The target was a DUF465 domain-containing protein from Sphingomonadales, and the sequence used may be only one domain of it. The binder was a nanobody of 121 residues, numbered here sequentially along the chain. All structures and binding results below were computed, not measured.

Target sequence: MKARIYKLNEYLQRVEERLSLEQQRKRPDGFALLHLRMLRLRIRNALTRAMARLSTPAVAAPQMQAG

Starting design: QVQLVESGGGLVQAGGSLRLSCAASGFTESIFSMAWYRQAPGKEREWVAAIIISVGIIRYADSVKGRFTISRDNAKNTVYLQMNSLKPEDTAVYYCNVRTFDEDYGLSQYWGQGTQVTVSA

The two are predicted to dock like this:
């Protein structure tokens, strides 16, 4: 459970870094941007599902219990 | 195991047409995108066309826009590249590319072995 959340956050960070790099290019590839944005959405949705399985949906702030 | 089987390459005269196929099998993970790349002699591999499966969005490189059409047979996990109005500069090895996303294993990328397309002047 926590290992999956760690991995998903790592993947999300890699995607965000790739997005930032592509956006900084003089001629960003529109497909690359779209691809990375859709992938980011997919990873965020997976994170939401993984967080929901911890059974703490009422916690929206940094009040997460140690697991 | 995962397999990508490309077919449809060959020799054709300028102005002609070819249809490439890439059959994807052995995938249990969700396929995120399917794409075609090519590499001409003495040049770097370049992206040609792609489909983002989850949203059905299709994109083309400027050099092939209007001449090439990518399509997919959802029932067979097969992607096609219809190449019309072929030019000698389209001569290259064409590669099928598949990217998957697995919540546990992350991102994976797979390449086919390539199929040769030769366009004679």
């Amino acid at each position: 459970m926590k290992a999956r959340i760690y991995k998903l956050n790592e993947y999300l960070q890699r995607v965000e870094e790739r997005l930032s790099l592509e956006q900084q290019r003089k001629r960003p590839d529109g497909f690359a941007l779209l691809h990375l944005r859709m992938l980011r959405l997919r990873i965020r949705n997976a994170l939401t599902r993984a967080m929901a399985r911890l059974s703490t949906p009422a916690v929206a702030a940094p009040q997460m219990q140690a697991g | 195991q995962v397999q990508l089987v490309e077919s449809g390459g060959g020799l054709v005269q300028a102005g002609g047409s070819l249809r490439l196929s890439c059959a994807a099998s052995g995938f249990t993970e969700s396929i995120f995108s399917m794409a075609w790349y090519r590499q001409a002699p003495g040049k770097e591999r370049e992206w040609v066309a792609a489909i983002i499966i989850s949203v059905g969005i299709i994109r083309y490189a400027d050099s092939v826009k209007g001449r090439f059409t990518i399509s997919r047979d959802n029932a067979k996990n097969t992607v096609y590249l219809q190449m019309n109005s072929l030019k000698p500069e389209d001569t290259a090895v064409y590669y099928c590319n598949v990217r998957t996303f697995d919540e546990d294993y992350g991102l994976s990328q797979y390449w086919g072995q390539g199929t040769q397309v030769t366009v004679s002047a």

The starting design had no confident modelled pose, so no contact could be assigned to any of its residues. Its three binding loops, CDR1, CDR2 and CDR3, carried most of the positions changed below. Each mutant was compared with the best design so far, which at first was this one.

### S33L

S33L put a larger, greasy leucine in place of a small, polar serine in CDR1. The S33L form of the binder was predicted to grip the target less tightly than the starting design. Neither the serine nor the leucine had a confidently placed contact, so the contacts do not explain the drop. The starting design was kept, with S33 in place.

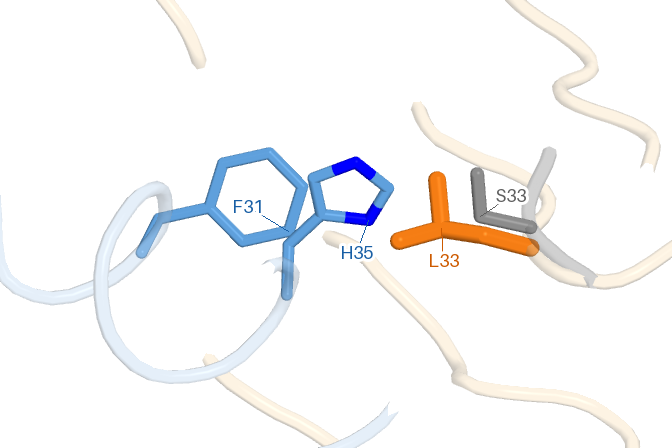
Close-up of S33L, with the old side chain in gray, the new one in orange and target residues F31 and H35 in blue. These views use one predicted model apiece and draw its polar contacts as dashes; the description keeps to bonds found in a majority of the models.

### I57A

I57A trimmed a bulky isoleucine in CDR2 to a single methyl group. Predicted binding to the target, given I57A, stayed about level. With no confident pose before or after, the model could not show whether the isoleucine had been touching the target at all. The replacement was not carried forward.

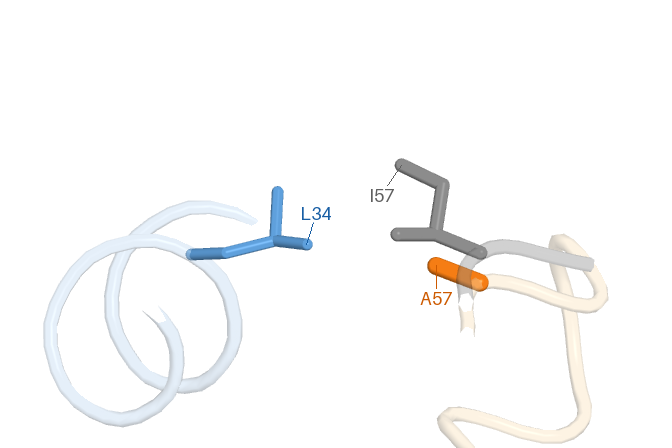
Close-up of I57A near target residue L34.

### L107D

L107D replaced a greasy leucine in CDR3 with a negatively charged aspartate. The predicted affinity showed a large gain. The leucine had no confidently placed contact. The aspartate formed a salt bridge with the target's R18, hydrogen-bonded to Y11 through both its side chain and its backbone, and packed against L39. The likely reason is charge: an acid suits a spot beside an arginine, where leucine has nothing to pair with it. L107D became the best design so far.

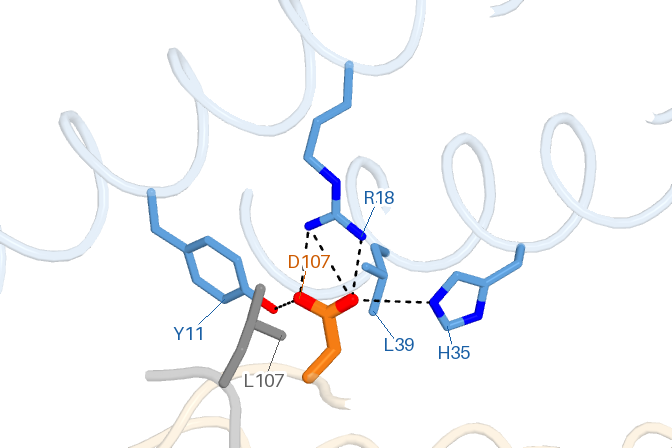
Close-up of L107D with target residues Y11, R18, H35 and L39.

### S33V/R99L

S33V/R99L replaced a small polar residue in CDR1 and a long, positively charged one in CDR3, both with greasy side chains. Per the model, the pair probably lowered affinity for the target, and by a wide margin. In the best design so far, S33 lay against the target's F31, while R99 packed on F31 and H35. The mutant had no confident pose, so both sets of contacts went unsupported. The two replacements were made together, and the loss cannot be assigned to either. The L107D design stayed in place.

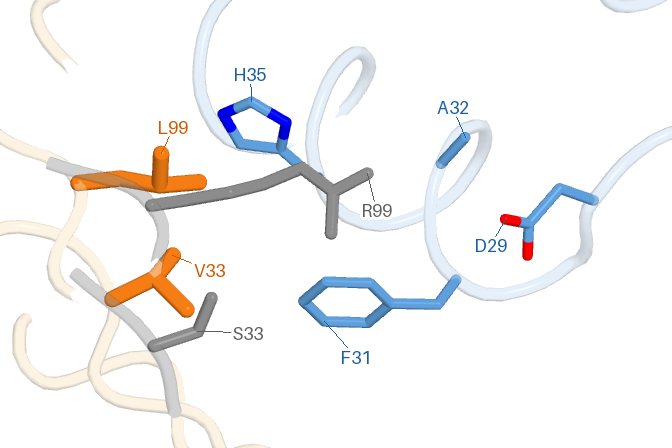
Close-up of S33V/R99L with target residues D29, F31, A32 and H35.

### F32M

F32M exchanged an aromatic phenylalanine in CDR1 for a flexible, greasy methionine. Engagement of the target by the F32M variant was predicted to persist about unchanged. The phenylalanine had packed on the target's H35 and M38, and the methionine packed on the same two residues. Both side chains are large and nonpolar, which probably explains the match. With no gain, F32 was retained.

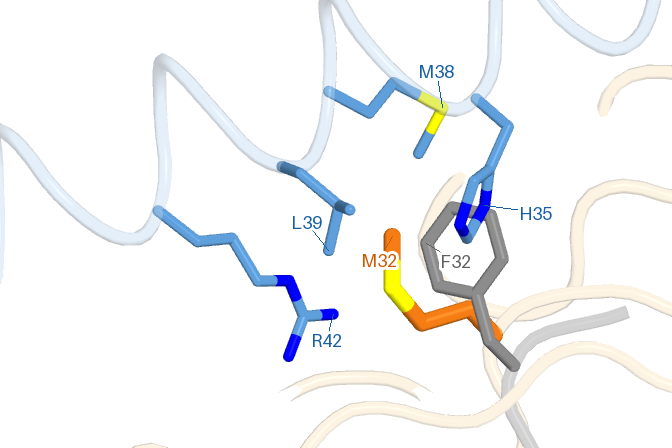
Close-up of F32M with target residues H35, M38, L39 and R42.

### F32Q/I52W

F32Q/I52W paired a polar glutamine in CDR1 with a large tryptophan in CDR2. By prediction, the pair was a downgrade to binding. F32 had packed on the target's H35 and M38; Q32 kept only a hydrogen bond to H35. At position 52, isoleucine had packed on F31, L34 and M38, whereas tryptophan packed on L34, H35 and M38. The framework residue Y37 also gained packing on F31. One plausible cause is the loss of nonpolar surface at position 32, though the pairing leaves the share of each replacement open. Neither was kept.

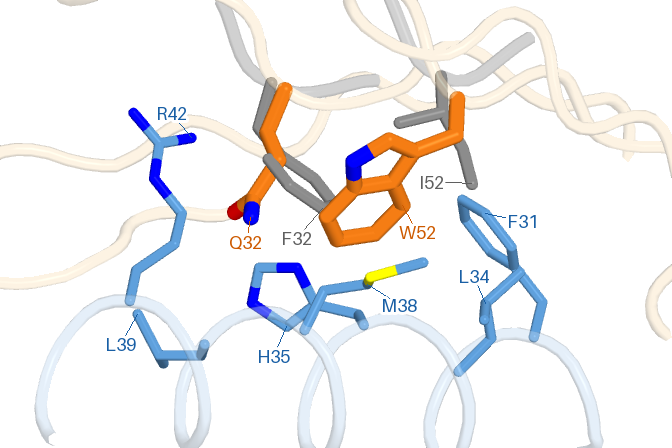
Close-up of F32Q/I52W with target residues F31, L34, H35, M38, L39 and R42.

### R99E/E103L

R99E/E103L reversed the charge at one CDR3 position and removed it at another. The R99E/E103L form of the binder was predicted to grip the target far less tightly. R99 had packed on the target's F31 and H35, and E103 had formed salt bridges with R4 and R49. The mutant had no confident pose. Leucine cannot form a salt bridge, so the lost pairing with the target's arginines may have contributed, but the two replacements were not separated. R99 and E103 both stayed.

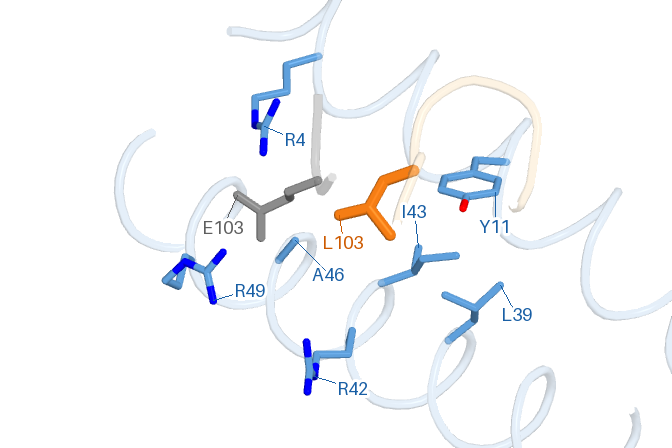
Close-up of E103L, the variant laid onto the earlier design's pose, with target residues R4, Y11, L39, R42, I43, A46 and R49.

### F32L/D107Y

F32L/D107Y put leucine in CDR1 and tyrosine at the CDR3 position that had held the aspartate. Predicted binding to the target, given F32L/D107Y, dropped sharply. Before the change, F32 packed on the target's H35 and M38, while D107 held its salt bridge with R18 and its hydrogen bonds to Y11. Afterwards there was no confident pose. Tyrosine carries no negative charge to pair with R18, a likely part of the loss, although F32L changed at the same time. The best design so far was unchanged.

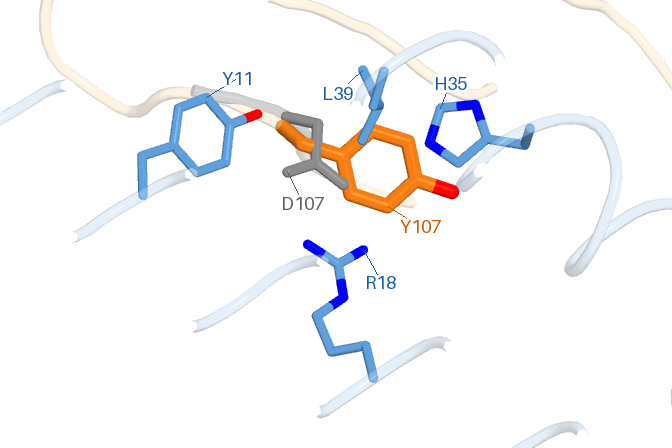
Close-up of D107Y, the variant laid onto the earlier design's pose, with target residues Y11, R18, H35 and L39.

### A50L/R99K

A50L/R99K enlarged a small alanine in CDR2 and swapped arginine for lysine in CDR3. The predicted affinity showed a loss. L50 packed on the target's F31 and L34, where A50 had reached only F31. K99 kept H35 but lost F31, and I52 lost its packing on F31 as well. Y37 gained F31 and V55 gained M38. Contacts were thus both won and lost, and they do not clearly account for the result. A50 and R99 were retained.

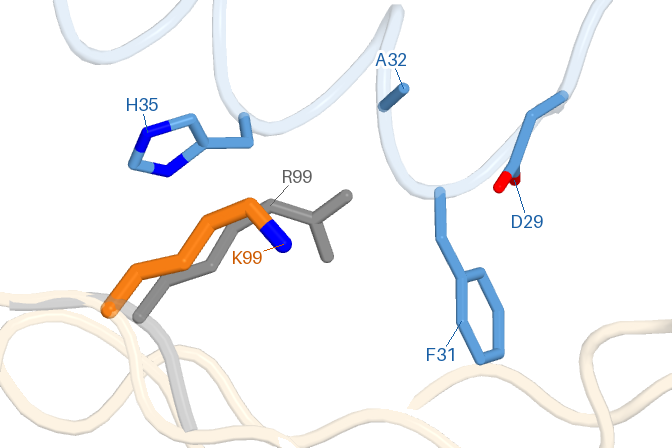
Close-up of R99K with target residues D29, F31, A32 and H35.

### M34S/R99W

M34S/R99W placed a small serine in CDR1 and a broad aromatic tryptophan in CDR3. Per the model, the pair probably boosted affinity for the target. M34 had made no steady contact, and S34 only grazed F31. W99 packed on F31 and H35, just as R99 had. Elsewhere, F32 added packing on L39 and R42, and S33 gained a hydrogen bond to H35, while I52 lost F31, F101 lost Y11 and D107 lost its backbone hydrogen bond to Y11. The flat tryptophan may suit the aromatic pair F31 and H35 better, but M34S was not tested apart from it. Both were carried forward on top of L107D.

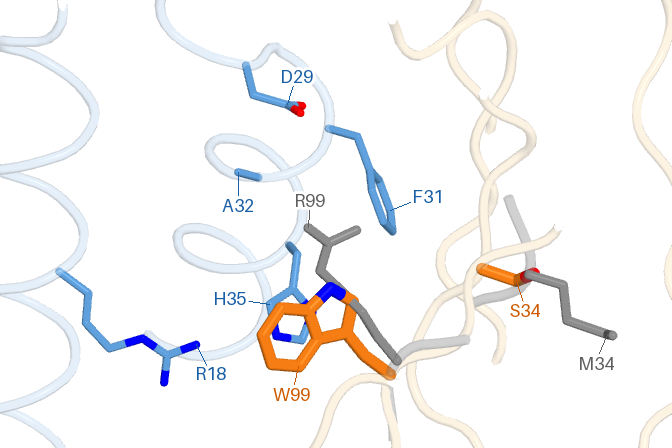
Close-up of M34S/R99W with target residues R18, D29, F31, A32 and H35.

### A35G/D102S

A35G/D102S removed a methyl group in CDR1 and a negative charge in CDR3. Engagement of the target by the A35G/D102S variant was predicted to intensify. Direct contacts offered little explanation: G35 touched F31 more lightly than A35 had, and position 102 had only a marginal contact with Y11 before and after. N97 gained packing on F31. Which replacement helped is unknown. Both joined the best design so far.

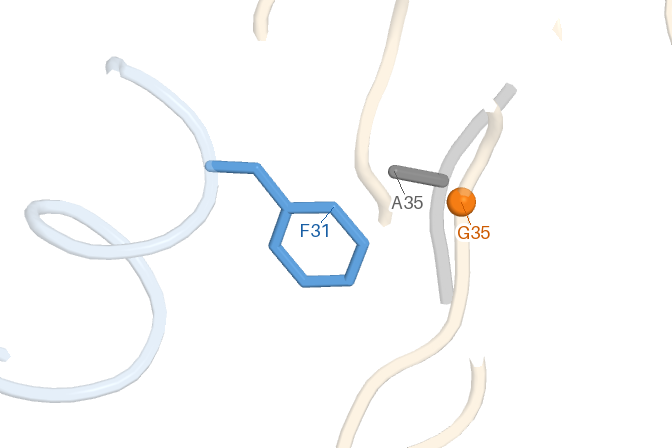
Close-up of A35G with target residue F31.

### F32K

F32K swapped the CDR1 phenylalanine for a positively charged lysine. By prediction, this was a downgrade to binding. F32 had packed on the target's H35, M38, L39 and R42. K32 packed only on R42, with like charges close together. S33 also lost its hydrogen bond to H35, and D107 gained packing on H35. Lost nonpolar packing and repulsion from R42 probably both counted against lysine. F32 remained.

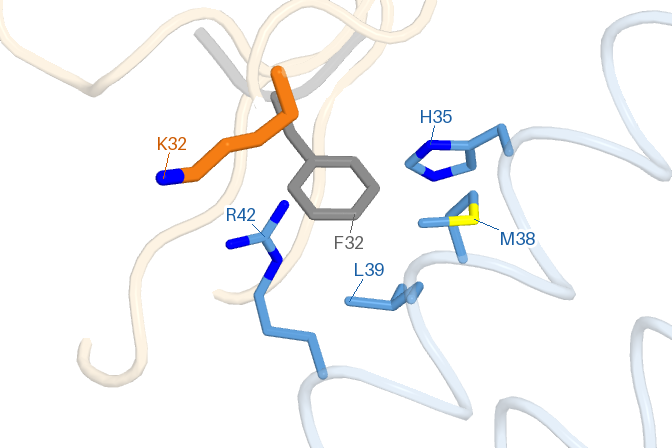
Close-up of F32K with target residues H35, M38, L39 and R42.

### S33Y

S33Y replaced the small CDR1 serine with a bulky tyrosine. The S33Y form of the binder was predicted to grip the target far less tightly. S33 had packed on the target's F31 and hydrogen-bonded to H35; the mutant had no confident pose. Tyrosine was probably too large for the space beside those residues. S33 was kept.

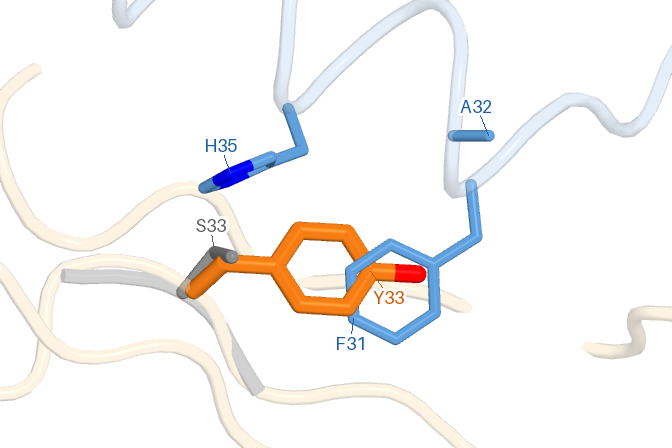
Close-up of S33Y, the variant laid onto the earlier design's pose, with target residues F31, A32 and H35.

### D104Y

D104Y exchanged a charged aspartate in CDR3 for an aromatic tyrosine. Predicted binding to the target, given D104Y, stayed about level. D104 had made backbone hydrogen bonds to K7 and Y11, and Y104 kept the one to Y11. Because these bonds come from the backbone, the side chain probably mattered little. D104 was retained.

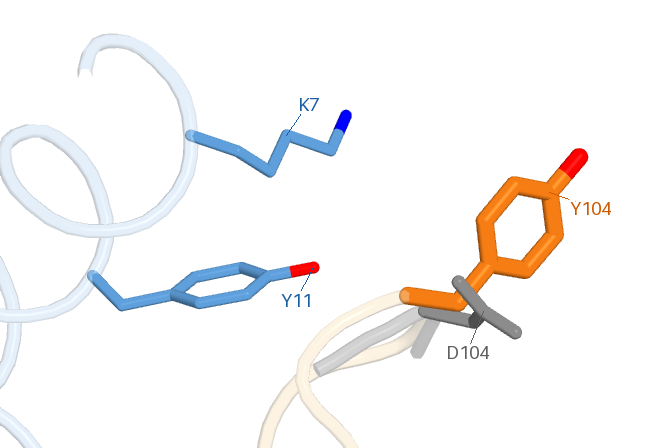
Close-up of D104Y with target residues K7 and Y11.

### F32T/E103W

F32T/E103W put a small polar residue in CDR1 and a large aromatic one in CDR3. The predicted affinity showed a loss. T32 only brushed H35 and R42, where F32 had packed on four residues. W103 packed on L8, R42, I43 and A46 but gave up the salt bridge with R4 and the backbone hydrogen bond to Y11. The new greasy contacts apparently did not make up for what was lost, though the pair cannot be split. Neither was carried forward.

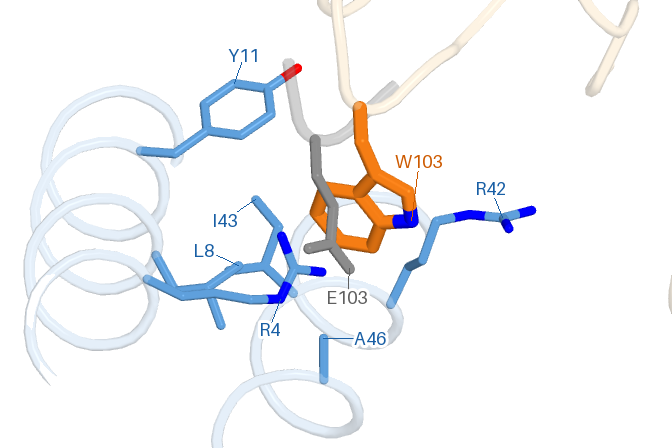
Close-up of E103W with target residues R4, L8, Y11, R42, I43 and A46.

### W99L/Y105L

W99L/Y105L replaced two aromatic residues in CDR3 with leucine. Per the model, the pair probably lowered affinity for the target by a wide margin. Yet L99 still packed on F31 and H35, and L105 kept the backbone hydrogen bond to Y11. The listed contacts therefore do not explain the size of the loss. W99 and Y105 stayed.

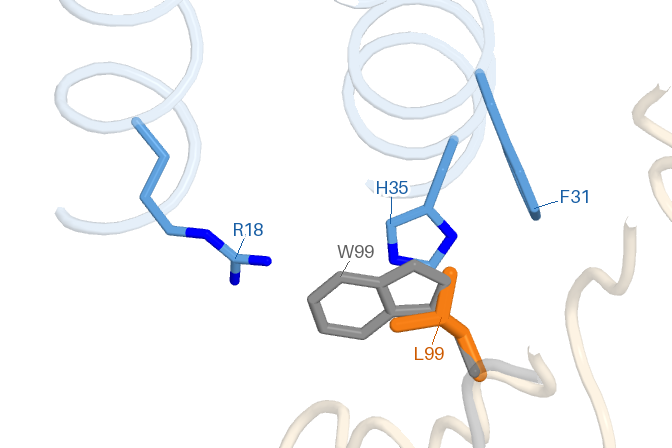
Close-up of W99L with target residues R18, F31 and H35.

### Overall best design

The best design overall was the A35G/D102S mutant, which also carried L107D, M34S and R99W. It was predicted to bind far better than the starting design, with a confident modelled interface.

Final design: QVQLVESGGGLVQAGGSLRLSCAASGFTESIFSSGWYRQAPGKEREWVAAIIISVGIIRYADSVKGRFTISRDNAKNTVYLQMNSLKPEDTAVYYCNVWTFSEDYGDSQYWGQGTQVTVSA

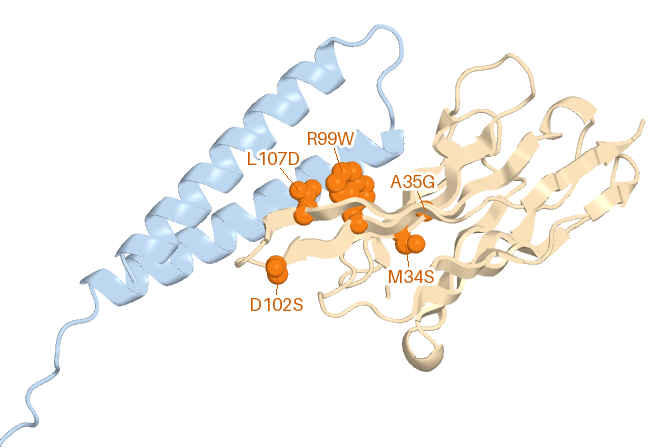
The whole final complex, with the target in pale blue, the binder in pale orange and the side chains that differ from the start as orange spheres.

### What this target wants from a binder

The predictions favor a binder that joins acidic side chains in CDR3 to a nonpolar patch built from all three loops. The clearest case is position 107, where aspartate alone brought a large predicted gain and paired with the target's R18. Position 103 also seems to want an acid, facing R4, although leucine and tryptophan there were tried only alongside other changes.

Position 32 favors a large nonpolar side chain over H35 and M38. Phenylalanine and methionine scored alike, lysine alone did worse, and glutamine, threonine and leucine appeared only in losing pairs. Position 33 favors a small serine: tyrosine and leucine each lowered predicted binding alone, and valine did so in a pair. Position 99 seems to favor tryptophan against F31 and H35, but every change there came with another.

Some positions looked tolerant. Position 104 accepted tyrosine, and position 57 accepted alanine, though the latter was tested only before a confident pose existed. The gain from A35G/D102S remains unassigned. The predictions advise against placing positive charge near R42, bulk at position 33, or a residue without negative charge at position 107.